# An antibody Fv against a Sphingomonadales carrier domain-containing protein

The target, a carrier domain-containing protein from Sphingomonadales: MKHVSVEELVSLIDTTLCEVSGTGSLSSPVLPDSQMGEPAEWDSLAFIAVFTAVAQKYQVDLADDDAFHFTSVPTMHAFLNEVL

The starting Fv, numbered sequentially along each chain: VH: DVQLQESGPSLVKPSQTLSLTCSVTGDTSGDRYWSWIRKFPGNRLEYMGYVSSRGLKSYNPSLKSRISITRDTSKNQYYLDLNSVTTEDTATYYCANLVLKYWGQGTLVTVSA VL: DIVLTQSPATLSVTPGNSVSLSCRASQSLGPFLHWYQQKSHESPRLLIKAVSGLESGIPSRFSGSGSGTDFTLSINSVETEDFGMYFCQQNFNELPTFGGGTKLEIK

In silico complex, binder last:
Amino acid sequence: MKHVSVEELVSLIDTTLCEVSGTGSLSSPVLPDSQMGEPAEWDSLAFIAVFTAVAQKYQVDLADDDAFHFTSVPTMHAFLNEVL
Amino acid sequence: DVQLQESGPSLVKPSQTLSLTCSVTGDTSGDRYWSWIRKFPGNRLEYMGYVSSRGLKSYNPSLKSRISITRDTSKNQYYLDLNSVTTEDTATYYCANLVLKYWGQGTLVTVSA
Amino acid sequence: DIVLTQSPATLSVTPGNSVSLSCRASQSLGPFLHWYQQKSHESPRLLIKAVSGLESGIPSRFSGSGSGTDFTLSINSVETEDFGMYFCQQNFNELPTFGGGTKLEIK
Repeated sequence: MKHVSVEELVSLIDTTLCEVSGTGSLSSPVLPDSQMGEPAEWDSLAFIAVFTAVAQKYQVDLADDDAFHFTSVPTMHAFLNEVL
Repeated sequence: DVQLQESGPSLVKPSQTLSLTCSVTGDTSGDRYWSWIRKFPGNRLEYMGYVSSRGLKSYNPSLKSRISITRDTSKNQYYLDLNSVTTEDTATYYCANLVLKYWGQGTLVTVSA
Repeated sequence: DIVLTQSPATLSVTPGNSVSLSCRASQSLGPFLHWYQQKSHESPRLLIKAVSGLESGIPSRFSGSGSGTDFTLSINSVETEDFGMYFCQQNFNELPTFGGGTKLEIK
């Protein structure tokens, strides 16, 4: 049984946002209760990158229909621990 | 292509349970979430909830104590049960996939003594 | 709940003219804003997915735009078949909600 910690997920999101935006630091930190729009770098383009990064890291079979779980750390965390 | 069709009673008495069936046919391989939506007189749409192929469920909080959405995967059918109905539950009920691309034709349910 | 406010409530237009319908959200939605048409006695029909994505089979006179909290559905050169109700819908979180709708009617 695979468990994803909030800290692990925050780190993955932070790394992905930095990579997509091309910056070494974000306008605000990714926190356990963060959602799209805060940090500002977590925009529609970054959303796609985060979705892809999660699918790759956890080898989970994601469909487009799963996308609405990926708008915040809490909903991503709950979804991943339910399906993994 | 996916086709959805609602079935069930058109008249239900107050305090009873409204039970509807959504029958799904066609190629459902790309759809993992199945929803119920209702349209009240006056054109207000309300999302009621979904069930997923993985067993995830989510219900509108305003209905949470009264609603149950279930699935029979062997029949490709989805069921809505809404308990303790009142006249305020009179609406056209639709089933749809999650992204609301495929809709049933809708069924009007009147709650009346 | 994420509230979607559509304006105007009714829009009267002569066929051939162009119109824009507004949807405003109570919070930023990213790409999670969609547009539907519902004609009399029909089920809703998806027009625009994810703000600007034209759904297959929908005429190109329909387009979507916007970001953040402000979104627009545009219909270039309205045709008689376009009259009916238009709804925006969000699925940013686990409770999808709909706007109150805009009725597009003949002037």

All structures and binding effects here are predicted by computation rather than measured.

## Aromatic and charged contacts

Heavy-chain Y50R + light-chain F92Y makes predicted binding far weaker. Originally, heavy-chain Tyr50 rests against target Phe68, while light-chain Phe92 lies against target Gln35, Met36 and Thr71. The mutant has no reliable pose; added charge or a hydroxyl may disturb this packing.

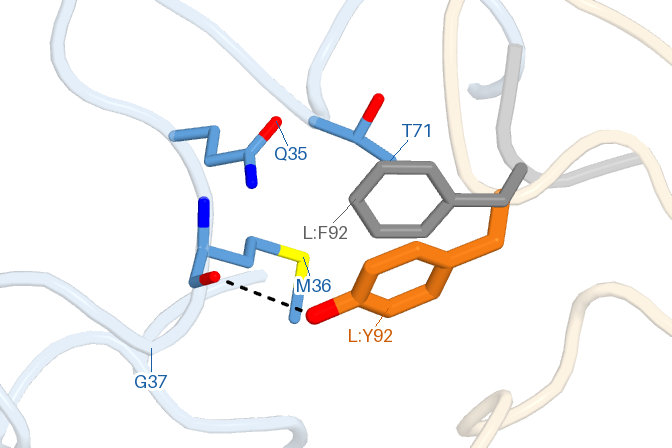
Light-chain F92Y near target Gln35, Met36 and Thr71, with the old side chain gray, the new orange and target residues blue. These views use one predicted model apiece and draw its polar contacts as dashes; some don't hold up in repeat predictions, and the text doesn't count them.

Heavy-chain D31R + Y33K also underperforms badly in silico, and its placement is uncertain. Replacing Asp31 could relieve repulsion from target Asp65. Lysine, however, cannot reproduce Tyr33, which packs against target Asp65, Asp66 and Phe68 and hydrogen-bonds to Asp66 and His69.

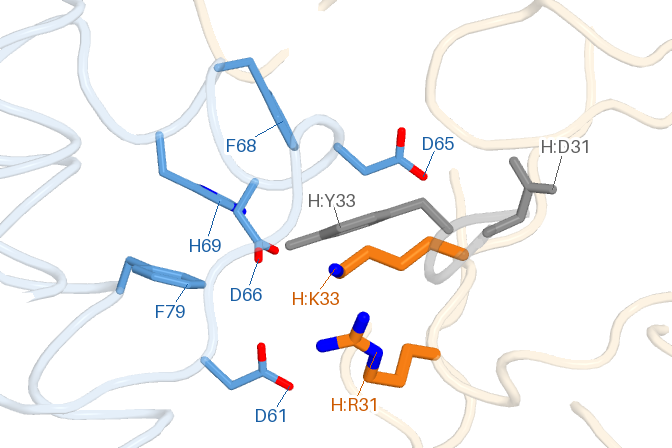
Heavy-chain D31R + Y33K, overlaid on the earlier pose, near target Asp65, Asp66 and Phe68.

Heavy-chain Y33D + light-chain P31A is far inferior by the score, with no dependable pose. Aspartate would trade a ring for negative charge beside the target's aspartates, while alanine may weaken the contact light-chain Pro31 makes with target Ser44.

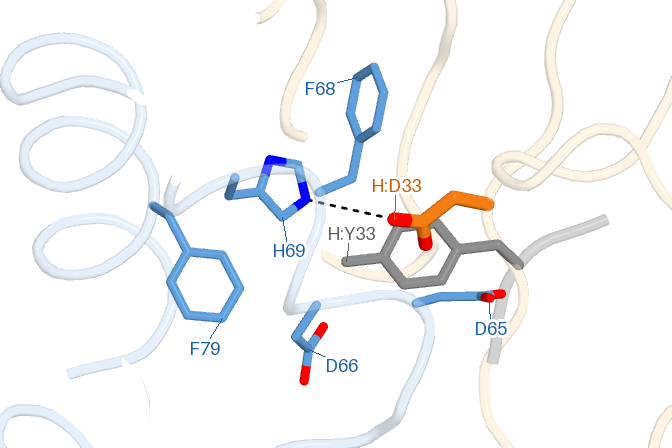
Heavy-chain Y33D near target Asp65, Asp66, Phe68 and His69.

Heavy-chain R54L + light-chain E94V is predicted to diminish binding sharply, leaving the complex unresolved. Heavy-chain Arg54 forms a salt bridge with target Asp66, hydrogen-bonds to the Asp61 backbone and touches Val83; light-chain Glu94 hydrogen-bonds to target His69. Neither nonpolar replacement can supply those polar interactions.

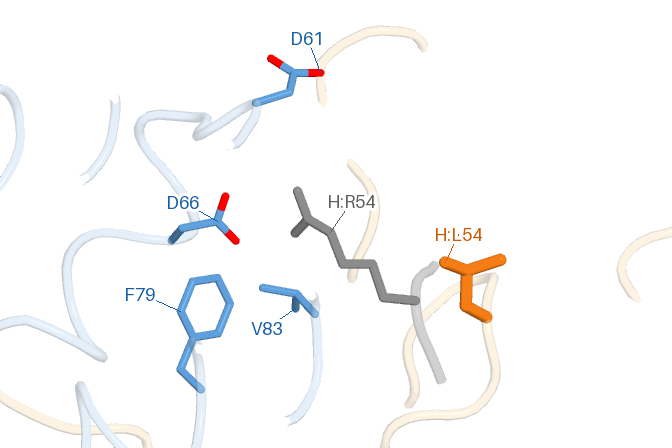
Heavy-chain R54L, overlaid on the earlier pose, near target Asp61, Asp66 and Val83.

## CDR-H3 and CDR-L1

With heavy-chain L98I + V99Q, predicted binding is stronger, and this mutant becomes the current lead. Ile98 keeps leucine's contacts with target Asp65 and Phe68. Val99 only grazed that aspartate, whereas the longer Gln99 hydrogen-bonds to it, a plausible source of the gain.

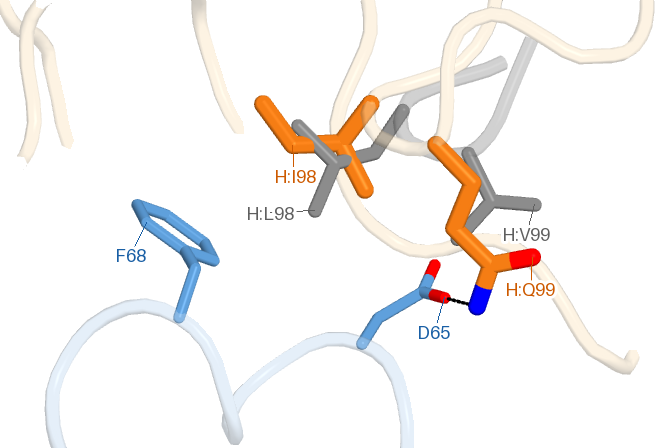
Heavy-chain L98I + V99Q near target Asp65 and Phe68.

Heavy-chain I98G + light-chain P31F outperforms the current lead in silico and replaces it. Heavy-chain Gly98 gives up isoleucine's contacts, but light-chain Phe31 reaches target Phe47 as well as Ser44, and light-chain Phe32 gains target Ala67. Broader nonpolar packing may be responsible, though glycine could also contribute.

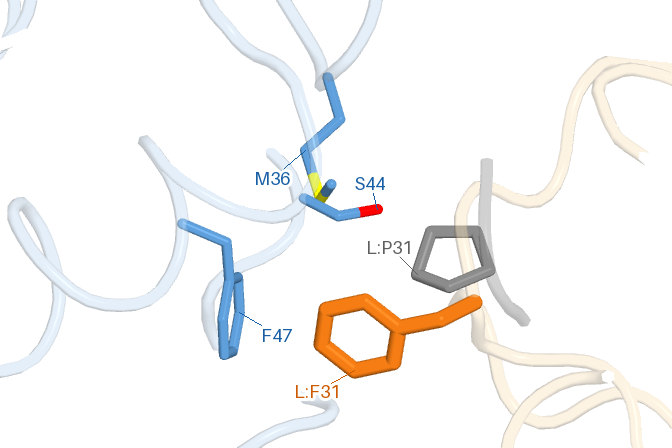
Light-chain P31F near target Met36, Ser44 and Phe47.

## CDR-H1 and CDR-L3

Heavy-chain R32N + light-chain F92E is far inferior by the score and cannot be placed reliably. Heavy-chain Arg32 forms salt bridges with target Asp61 and Asp66, which short, neutral asparagine cannot. Glutamate, meanwhile, puts charge where the light-chain ring covered target Met36.

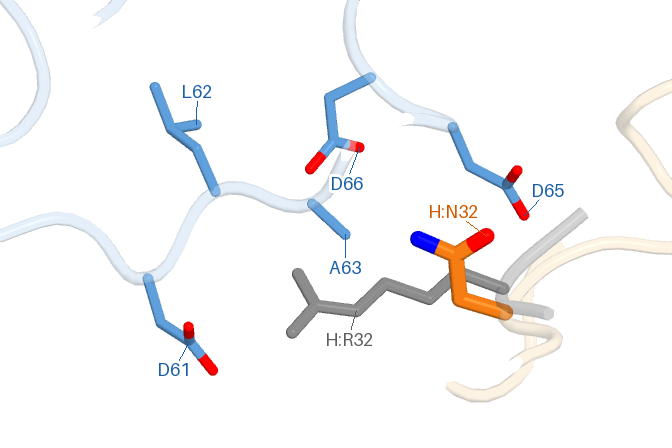
Heavy-chain R32N, overlaid on the earlier pose, near target Asp61, Ala63 and Asp66.

Heavy-chain G30S + light-chain E94P leaves predicted binding about the same and is not kept. Heavy-chain Ser30, like glycine, only brushes target Asp65. Light-chain Pro94 retains contact with target Phe68 and exchanges His69 for Thr75. Glutamate's hydrogen bond thus seems dispensable, which casts suspicion on R54L in the earlier pairing with E94V.

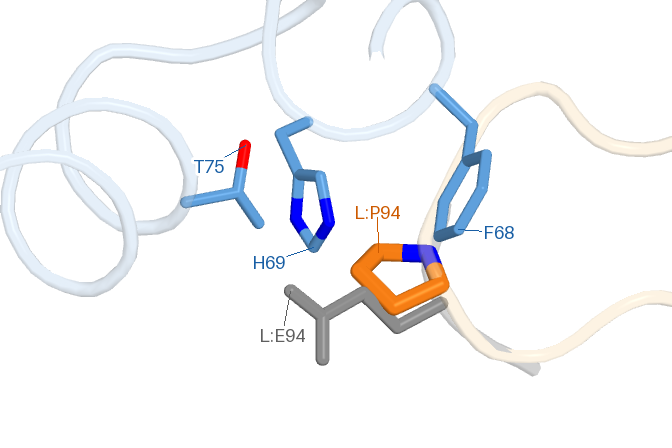
Light-chain E94P near target Phe68, His69 and Thr75.

Light-chain E94P + L95H likewise performs on a par with the current lead in silico and is set aside. Pro94 makes the same exchange, and neither leucine nor histidine at position 95 steadily contacts the target.

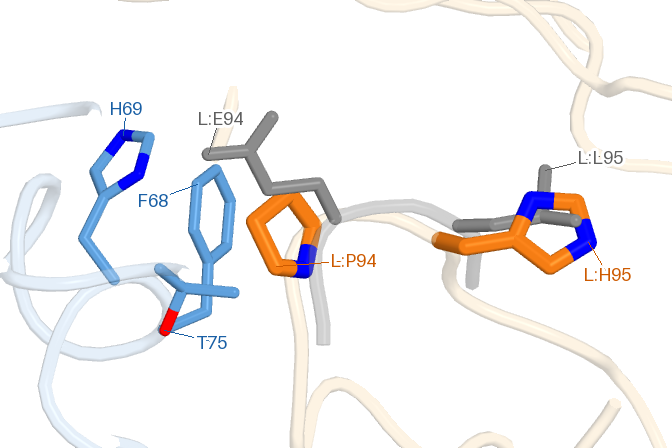
Light-chain E94P + L95H near target Phe68, His69 and Thr75.

## Ring packing and the CDR-H2 edge

Predicted binding is much weaker with heavy-chain D31G + light-chain F32Y. Light-chain Phe32 contacts target Met36, Phe47, Ala67 and Thr71; tyrosine keeps only Thr71, suggesting that its hydroxyl fits this largely nonpolar site poorly. Heavy-chain Gly31 removes a like-charge pairing with target Asp65, yet heavy-chain Arg32 loses its backbone hydrogen bond to that residue and its salt bridge to target Asp66. The flexible glycine may loosen the loop.

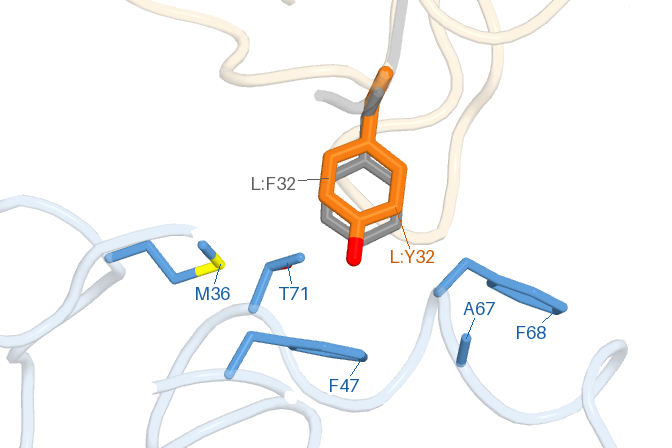
Light-chain F32Y near target Met36, Phe47, Ala67 and Thr71.

Heavy-chain Y50L + light-chain F92S underperforms severely in silico and yields no trustworthy pose. The rings facing target Phe68 and Met36 both give way to smaller side chains, probably leaving gaps, although their separate importance is unknown.

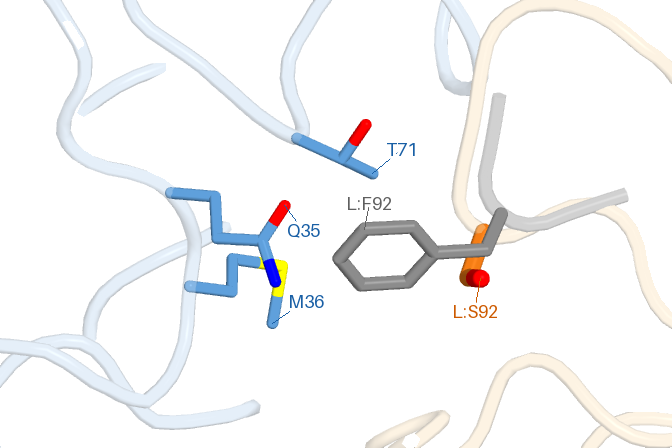
Light-chain F92S, overlaid on the earlier pose, near target Gln35, Met36 and Thr71.

Heavy-chain L56K + light-chain N91M is predicted to diminish binding. Heavy-chain Leu56 touches target Phe79 and Glu82; lysine gains a salt bridge to Glu82 but abandons Phe79. Light-chain Met91 packs against target Phe68, which asparagine hardly reached, while light-chain Glu94 loses that contact. An exposed salt bridge may not repay the lost packing.

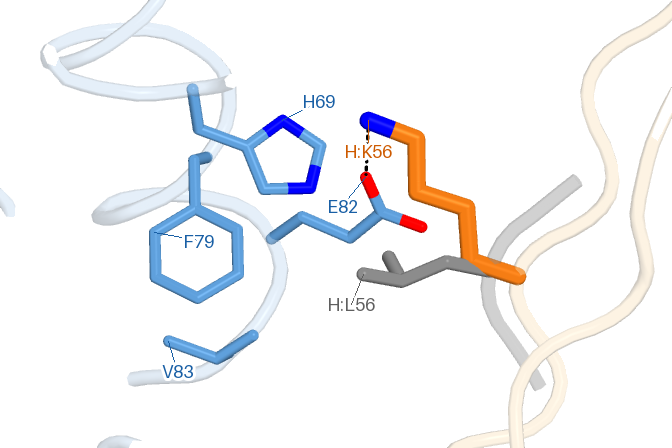
Heavy-chain L56K near target Phe79, Glu82 and Val83.

For heavy-chain Y33L + L56Y, predicted binding is far weaker. Leu33 keeps only target Phe68, forfeiting tyrosine's hydrogen bonds and its packing against the aspartates. Tyr56 touches target Glu82 but, like lysine, misses Phe79. Heavy-chain Gln99 also stops hydrogen-bonding to target Asp65, so several losses probably combine.

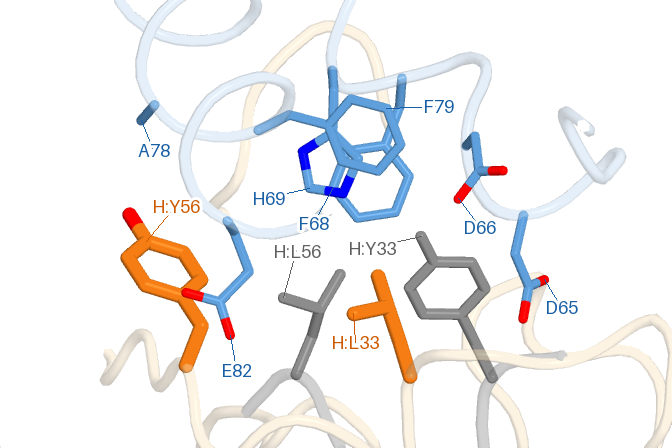
Heavy-chain Y33L + L56Y near target Asp66, Phe68, His69, Phe79 and Glu82.

## The CDR3 loops

Heavy-chain G30S + Q99S is about level by the score, and the current lead stays. Both serines merely skim target Asp65, which loses hydrogen bonds from heavy-chain Gln99 and the Arg32 backbone; light-chain Phe32 also leaves target Met36. Glutamine's hydrogen bond therefore appears inessential in this background.

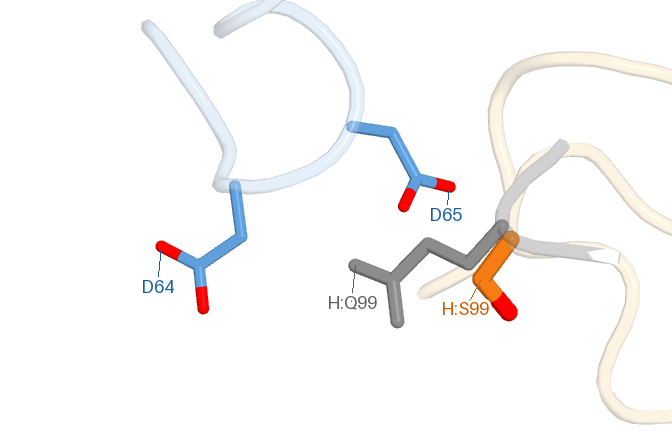
Heavy-chain Q99S near target Asp64 and Asp65.

Light-chain L95H + P96I is predicted to boost binding and is adopted. Neither position steadily touches the target before or after, while light-chain Phe32 loses target Met36 and light-chain Glu94 loses its hydrogen bond to target His69. The contacts do not explain the gain. Since L95H brought no benefit alongside E94P, removing Pro96 may favorably reshape the loop, but that substitution is never tested alone.

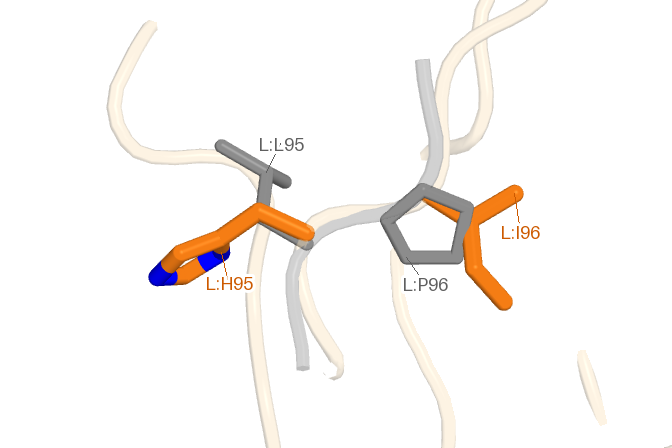
Light-chain L95H + P96I, with no target residue close enough to draw.

## The interface as a whole

This last mutant is the best overall, with a confidently modelled interface and far stronger predicted binding than the start. It carries heavy-chain L98G + V99Q and light-chain P31F + L95H + P96I.

Its sequence: VH: DVQLQESGPSLVKPSQTLSLTCSVTGDTSGDRYWSWIRKFPGNRLEYMGYVSSRGLKSYNPSLKSRISITRDTSKNQYYLDLNSVTTEDTATYYCANGQLKYWGQGTLVTVSA VL: DIVLTQSPATLSVTPGNSVSLSCRASQSLGFFLHWYQQKSHESPRLLIKAVSGLESGIPSRFSGSGSGTDFTLSINSVETEDFGMYFCQQNFNEHITFGGGTKLEIK

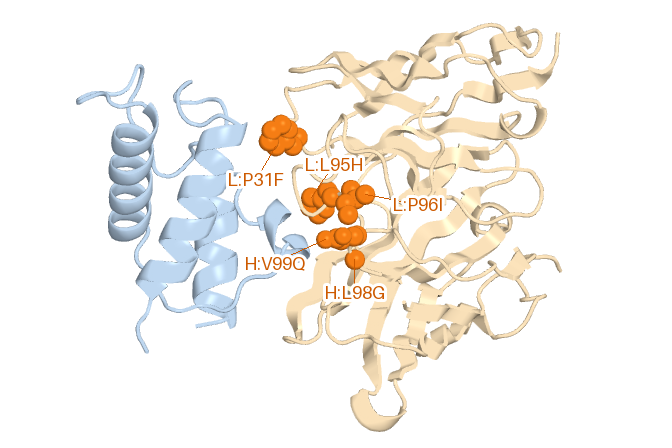
The final complex, target pale blue and binder pale orange, with side chains that differ from the start as orange spheres.

Although every substitution was tested in a pair, the predictions consistently favor keeping heavy-chain Arg32 and Arg54 as long, positive partners for target Asp61 and Asp66. They also favor heavy-chain Tyr33, whose ring and hydroxyl engage target Asp66, Phe68 and His69, with Tyr50 against Phe68 and nonpolar Leu56 against Phe79. On the light chain, they favor phenylalanines: Phe31 at target Ser44, Phe32 at Phe47, Ala67 and Thr71, and Phe92 at Gln35, Met36 and Thr71.

Heavy-chain positions 30, 98 and 99 and light-chain positions 94 to 96 appear more adaptable. The predictions argue against removing either arginine, replacing the established rings with smaller or charged residues, adding a hydroxyl to light-chain Phe32 or Phe92, or giving up contact with target Phe79 for a peripheral salt bridge.